# A minibinder against a NarL/FixJ family response regulator

One leucine stood out on this target, a helical residue touched by side chains from all three helices of the starting binder. The target was a DNA-binding NarL/FixJ family response regulator from Thermodesulfobacteriota, and its partner was an 80-residue minibinder. However believable they seem, all the structures and binding effects here were computed, not measured.

The target sequence: MVVLLCSTDDAVRKKWTAALGNGYRIESAGSYTQSLQALRALPVDLLLVHRSMVDDAQLRELCGFRPGLKVFVLSDRPDDRDGVVCLRAGCVGYANTYASSPRLRTAVELVLSGLAWVGKSLMQHLLENVALPPAAAERQGAANQAIKDLTPREKEIAQLIAEGLANSGIAARLGISERTVKAHLGAIYSKTGVGNRLALALRVNGGG

The starting binder: MSVEELEKVAKKYLEKWEREMAKVKSYEELVRKVREIAKEFGKEIEDVDENDKDAYTVMQEYFIMMMDVIRKAKERLEKQ

The predicted pose of the binder on its target:
């Protein structure tokens, strides 16, 4: 597992390196440009990005950089509204830059397993965000296009994910194996630029 | 709270959620009710250890189901 640490602040990158310890190949980038260069040169599995280093458009570019890349955002002052923006961009996690070593290690393990790392407060804000009336024209952008580009089978699975079915339930509903469901999910995640079930569900349900 | 206790609380709140969302008559009422019930649920799960992978998984699954219920309520309101 290759983890890329992206921050203009050397002390932040050193803190994250120390927190993650021996379980990963750790690489660093001190700027957005260096981050892109590293992503092109290395098989990065997980990118930890300092929120202050990127704007919303750059974050979307990172999240869509290549199939299988997971992007975890860390903010000096986490804010639930910003967390929703980051998750809608396709990020797998949103946390405090200065999370404790055990907490950061747990978060990284969970996001690499396919979960999203989202605090309870942010989860509540996601529900509120889904309830808001959408600006329908704005929601026909890149996110809607990615969903439209799914195969018919992939769309069925994405819809069942958005309904909250576990992989076994999807397998039963569609008459296929759980292994086949997981393979389709991998393809869906690659095509949509989201790295986890929560972000996928947010894309499908978050027309609100 | 144990994972089993979390599942019971989450199922109770999902059922309440479904009943209440079926009754809403406007977007304003939908948003208000979502805030109210989400806050109540948040208090009930306050003691859940966010570092417990199994508990975190259950919590995320139920939030996804709640989002789906909201989406269906919105679609119903848009058809009126």
């Amino acid at each position: 597992m290759v983890v890329l640490l992206c921050s203009t602040d050397d002390a932040v990158r050193k803190k994250w390196t120390a927190a993650l310890g021996n379980g990963y190949r750790i690489e660093s980038a001190g700027s957005y440009t260096q981050s892109l260069q590293a992503l092109r040169a290395l098989p990065v599995d997980l990118l930890l990005v300092h929120r202050s280093m990127v704007d919303d458009a750059q974050l979307r570019e990172l999240c869509g950089f290549r199939p299988g890349l997971k992007v975890f955002v860390l903010s000096d002052r986490p804010d639930d509204r910003d967390g929703v923006v980051c998750l809608r961009a396709g990020c797998v996690g949103y946390a405090n830059t200065y999370a404790s070593s055990p907490r950061l290690r747990t978060a990284v393990e969970l996001v690499l397993s396919g979960l999203a790392w989202v605090g309870k407060s942010l989860m509540q804000h996601l529900l509120e965000n889904v309830a808001l009336p959408p600006a329908a024209a704005e929601r026909q952008g890149a996110a809607n296009q990615a969903i439209k580009d799914l195969t018919p089978r992939e769309k069925e699975i994405a819809q069942l994910i958005a309904e909250g079915l576990a992989n076994s339930g999807i397998a039963a509903r569609l008459g296929i194996s759980e292994r086949t469901v997981k393979a389709h999910l991998g393809a869906i995640y690659s095509k949509t630029g989201v790295g986890n079930r929560l972000a996928l569900a947010l894309r499908v349900n978050g027309g609100g | 709270m144990s994972v089993e206790e979390l599942e019971k609380v989450a199922k109770k709140y999902l059922e309440k959620w479904e009943r209440e969302m079926a009754k809403v008559k406007s977007y304003e009422e939908l948003v208000r009710k979502v805030r109210e019930i989400a806050k109540e649920f948040g208090k009930e799960i306050e003691d859940v250890d966010e570092n417990d992978k199994d508990a975190y998984t259950v919590m995320q699954e139920y939030f996804i189901m709640m989002m789906d219920v909201i989406r269906k309520a919105k679609e119903r309101l848009e058809k009126q």

As we go, residues numbered up to 80 are the binder's, and those above 100 are the target's. Our leucine was L127, on a largely nonpolar stretch with M123, V130 and A131. The binder's third helix lay against this stretch, also reaching the target's A116–V118 loop and a patch around A162, G164 and L198. The binder's second helix ran alongside, and the loop between the two met K120.

Each trial mutated the best design so far, which we will call the template.

## The L127 helix and its flanks

Predicted affinity following the first trial, Y27W/Y56V/I70W, turned out far lower. In the template, Y27 touched P133, I70 rested against L127, V130 and A131, and Y56 hydrogen-bonded to the backbone of A116 and V118. Valine cannot make those side-chain bonds, and tryptophan may have crowded position 70. But the variant could not be reliably placed on the target, so both ideas remained guesses.

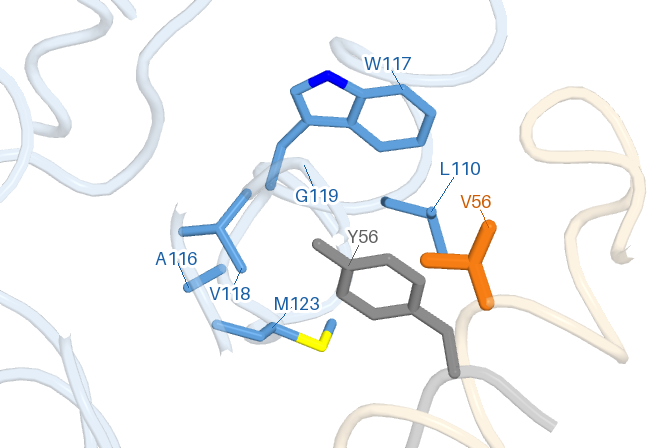
Y56V is shown with target residues including A116, W117, V118 and M123, with the old side chain gray, the new one orange and the target's residues blue. In every panel, a dashed line is a polar contact in that particular model; the discussion ignores those that don't recur across predictions.

Under R35F/D47L, modelled affinity for the target went down. Phenylalanine kept position 35, on the second helix, against E128, while loop position 47 only grazed K120 before and after. Elsewhere, W17 lost contact with L127. Each mutation removed a charge near an opposite one on the target, so weaker electrostatic attraction was a plausible cause.

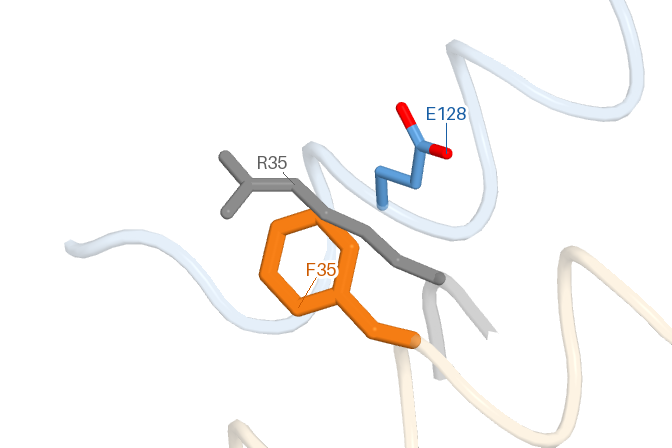
R35F is shown beside target E128.

Against the target, the T57I/M66Y/D68Y variant was predicted to perform better than the template, and it took over that role. All three mutations sat on the third helix. I57 settled against L115, which threonine had hardly reached, Y66 kept the contact with L127, and Y68 covered A162 as well as E163. M67 also picked up L126. More nonpolar contact and the removal of an acid beside E163 could both have helped.

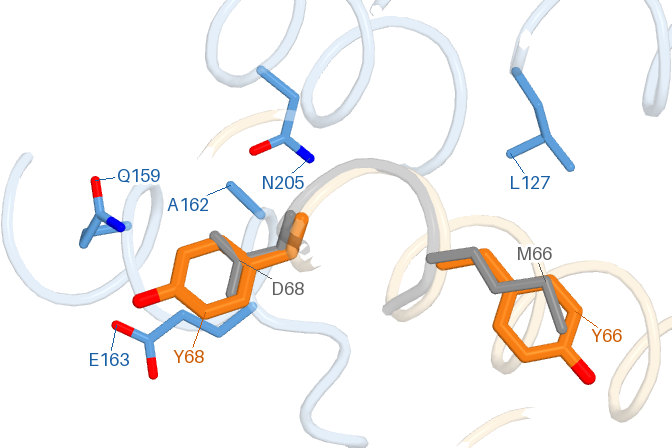
D68Y and M66Y are shown with target residues including L127, A162 and E163.

## The loop beside K120

Computed affinity following I45L/I57F turned out far lower. At the end of the second helix, I45 had touched K120 and hydrogen-bonded to it through the backbone, whereas L45 made no lasting contact. E46 and M59 also let go of K120, although A38 gained a backbone bond to Q124. F57 stayed against L115. Either change of shape might have loosened the arrangement around the lysine.

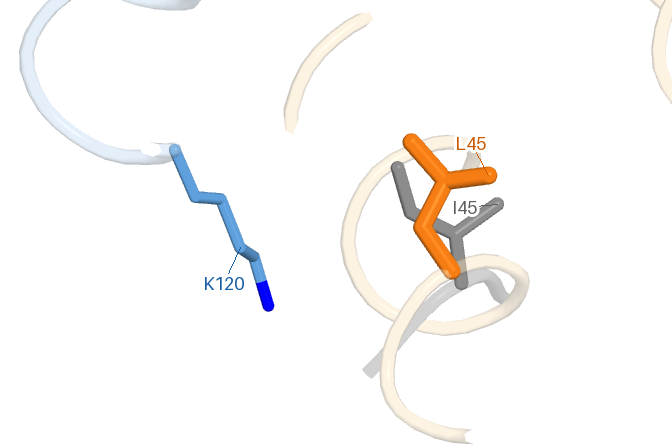
I45L is shown beside target K120.

Under Y27N/E46K/E50D, expected affinity held about steady, and the template stayed. The shorter D50 preserved the salt bridges to R103 and K120. Position 46 bonded to K120 through its backbone, which may explain why a charge reversal was tolerated. N27 gave up tyrosine's contacts with A131 and P133, perhaps offset by gains elsewhere, such as a backbone bond from V48 to K120.

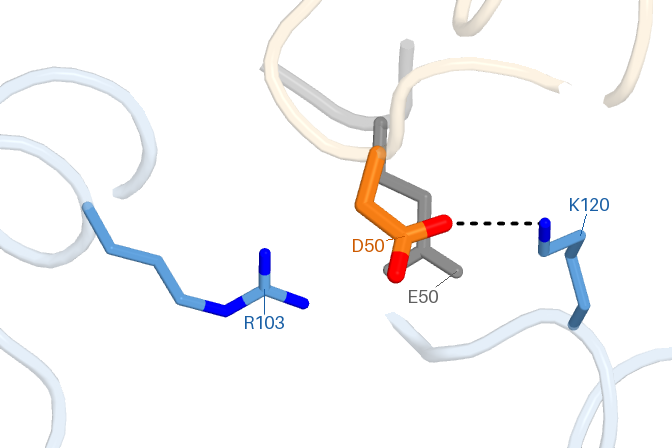
E50D is shown with target R103 and K120.

## The patch around G164

The E50A/I64G/Y68T variant performed far worse than the template in the predictions. A50 lost the salt bridges, and T68 kept E163 but not A162. I64 had nestled among A162, G164, R197, L198 and A201, a space that glycine left almost empty. Glycine also tends to destabilize helices, making it a likely contributor, though not one tested alone. A new salt bridge from E61 to R197 did not rescue the design.

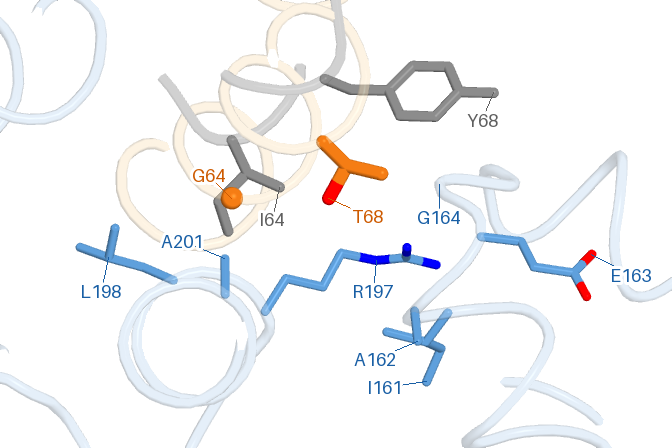
I64G and Y68T are shown with target residues including A162, E163, L198 and A201.

Predicted affinity following M65N turned out essentially unchanged, and the mutation was not kept. Methionine had leaned on G164 from the third helix, while asparagine only brushed E163 and G164. That methionine contact apparently contributed little.

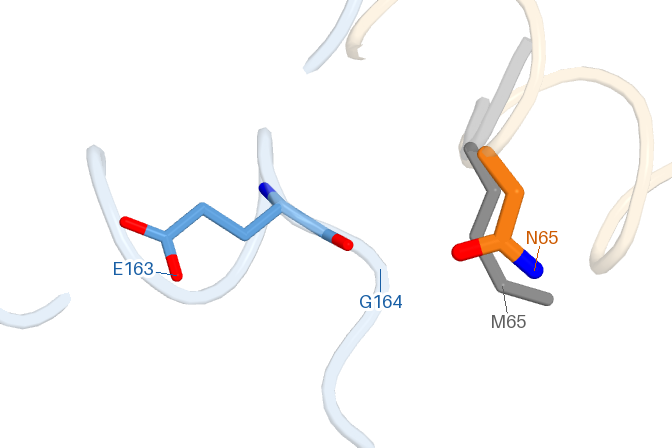
M65N is shown with target E163 and G164.

Under K39D/E61Q/M65K, computed affinity went up, giving a new template. K65 kept the contact with G164 and added a hydrogen bond to its backbone. Q61, like the glutamate before it, only skimmed G164 and A166. On the second helix, D39 replaced a lysine that had no stable contact and put a negative charge near E128, normally a drawback. The new hydrogen bond was the most visible benefit, but its effect was not isolated.

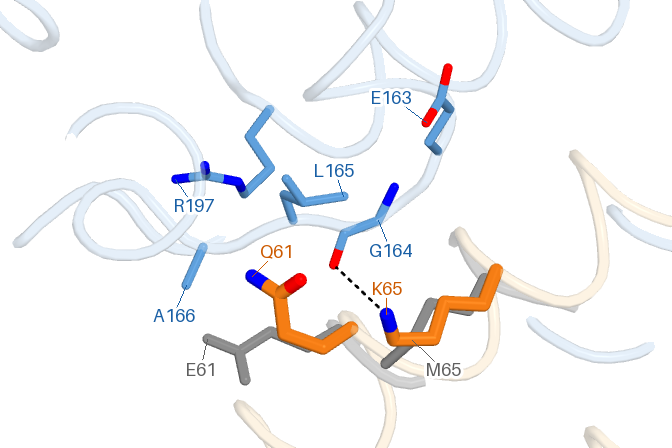
M65K and E61Q are shown with target residues including E163, G164 and A166.

## The central face of the third helix

Against the target, the F63Y variant was predicted to outperform the template, and it was carried forward. Tyrosine touched M123, Q124 and L127, just as phenylalanine had. Elsewhere, A38 reached Q124, V48 bonded to K120 and Q61 bonded to the backbone of G164, while I45 stopped leaning on K120. A hydroxyl may suit the polar edge near Q124, although no hydrogen bond from it appeared.

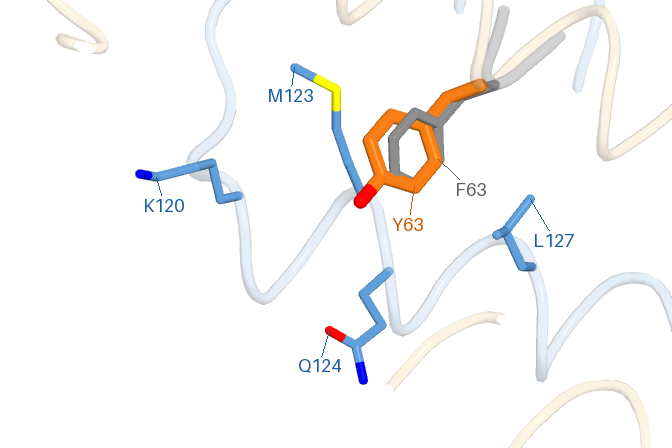
F63Y is shown with target K120, M123, Q124 and L127.

Modelled affinity following Y63L/Y68K turned out lower. L63 held on to M123 and L127 but traded Q124 for L198, and K68 lost A162 without forming a salt bridge to E163. The bonds from Y56 to A116 and from Q61 to G164 also disappeared, though R71 gained one to N205. One or both rings probably fitted this surface better than their replacements.

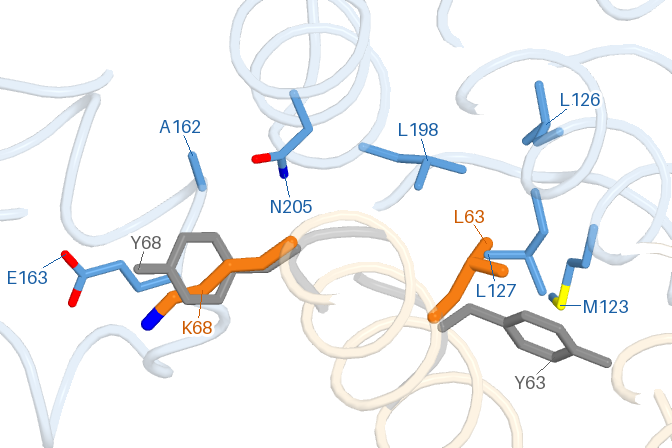
Y63L and Y68K are shown with target residues including M123, L127, A162 and E163.

Under L30M/I64A/M67L, predicted affinity went down sharply. M30 made firmer contact with A131, but A64 only grazed the hollow that isoleucine had filled. L67 kept L127, V130 and N205 while losing L126, and K65 lost its bond to G164. Unlike glycine, alanine favors helices, so this repeat of a large loss pointed toward missing bulk at position 64, with the caveat that other mutations again came along.

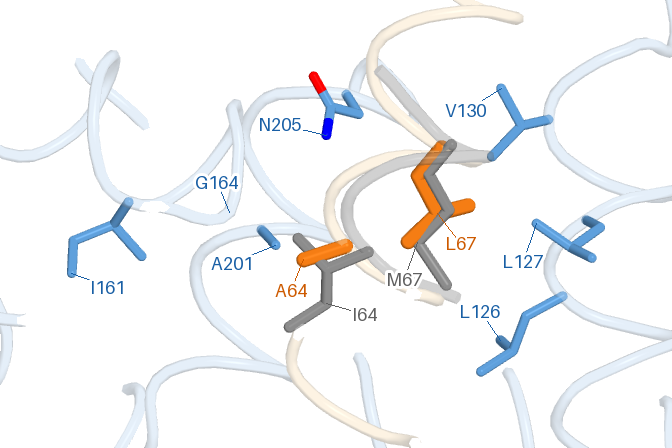
M67L and I64A are shown with target residues including L126, L127, G164 and A201.

The I70V variant performed on par with the template in the predictions and was not adopted. One carbon smaller, valine still met V130 and A131 but no longer reached L127. With other side chains covering that leucine, this particular contact seemed dispensable.

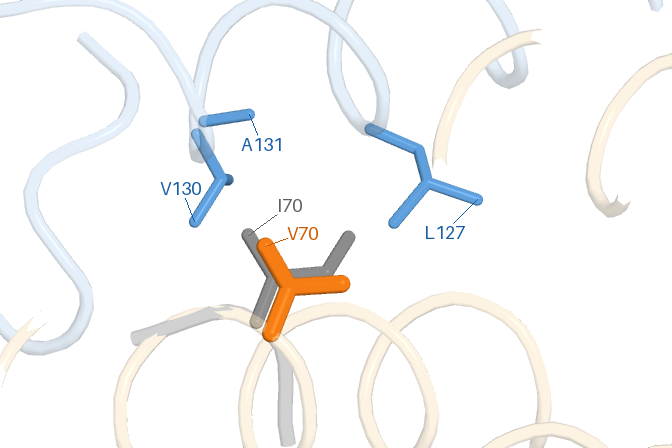
I70V is shown with target L127, V130 and A131.

Computed affinity following R35H/Y56I/Q60W turned out far lower. Y56 had hydrogen-bonded to the backbone of A116 and V118, and Q60 to that of A116. Their replacements kept none of these bonds, although I56 touched L110 and W117, and W60 spread over A116, W117, M123 and L198. H35 even gained a bond to E128. The likely lesson was that covering backbone polar groups without giving them partners is costly.

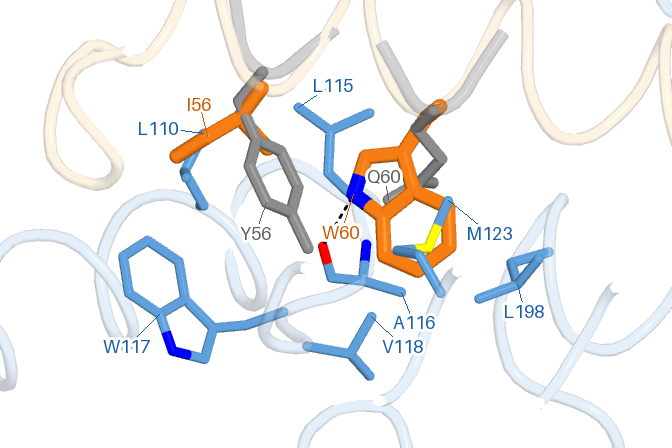
Q60W and Y56I are shown with target residues including A116, W117, V118 and M123.

## The two ends of the interface

Under Y27Q/I70V/K74R, expected affinity went up, and this variant became the template. Q27 exchanged tyrosine's contact with P133 for a hydrogen bond to the backbone of A131. R74 bonded to the backbone of V130 and N205, where lysine had linked V130 and L132, and R71 also bonded to N205. V70 again gave up L127. Since I70V alone had been neutral, the gain probably involved one or both of the other mutations.

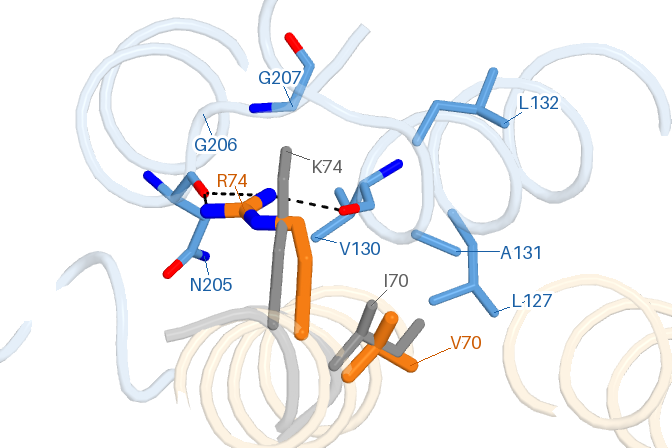
K74R and I70V are shown with target residues including V130, A131, L132 and N205.

Against the target, the N51S/Y66Q variant was predicted to perform better than the template, and it was kept. In the binder's loop, N51 had rested against R103, whereas S51 touched P102 and made a backbone hydrogen bond to T106. Q66 still reached L127, suggesting that no ring was needed there. E50 gained W117 and swapped its salt bridge with K120 for a bond to that residue's backbone. D39 lost a bond to Q124 but also left the vicinity of E128. A better-seated loop and less repulsion were both possible explanations.

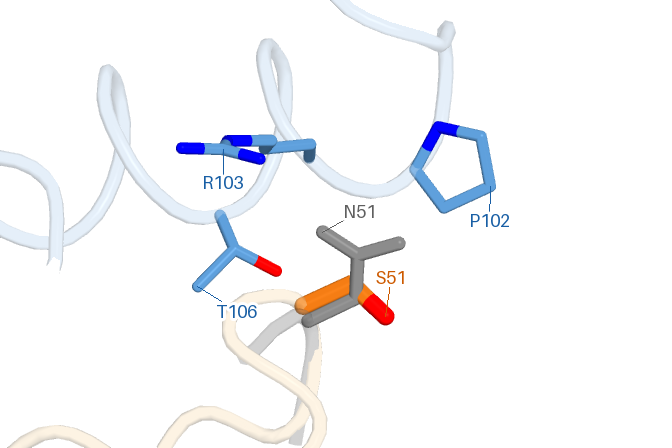
N51S is shown with target P102, R103 and T106.

## What this surface asks of a binder

That variant was the best overall, with a confidently modelled interface and far better predicted binding than the start. It carried Y27Q/K39D/N51S/T57I/E61Q/F63Y/M65K/M66Q/D68Y/I70V/K74R.

Its sequence: MSVEELEKVAKKYLEKWEREMAKVKSQEELVRKVREIADEFGKEIEDVDESDKDAYIVMQQYYIKQMYVVRKARERLEKQ

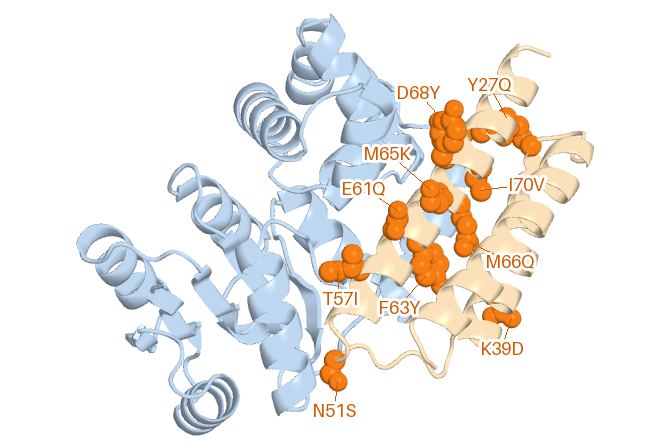
The final complex is shown with the target pale blue, the binder pale orange and the side chains that differ from the start as orange spheres.

The predictions favored a third helix with a well-filled nonpolar face: tyrosine at 63 over M123 and L127, a bulky aliphatic residue at 64 against L198 and A201, methionine at 67 reaching L126, and a ring at 68 over A162. Of these, only tyrosine at 63 was supported by a mutation made alone. Positions 65, 66 and 70 were more forgiving.

Around that face, the predictions favored polar side chains that could bond to the target's backbone, especially Y56 and Q60 at the A116–V118 loop, along with R74 at V130 and N205. They also favored a binder loop that offered its backbone to K120 and an acid at 50 to R103. They argued against shrinking position 64, replacing the hydrogen-bonding groups at 56 and 60 with hydrophobic ones, and loosening the hold on K120.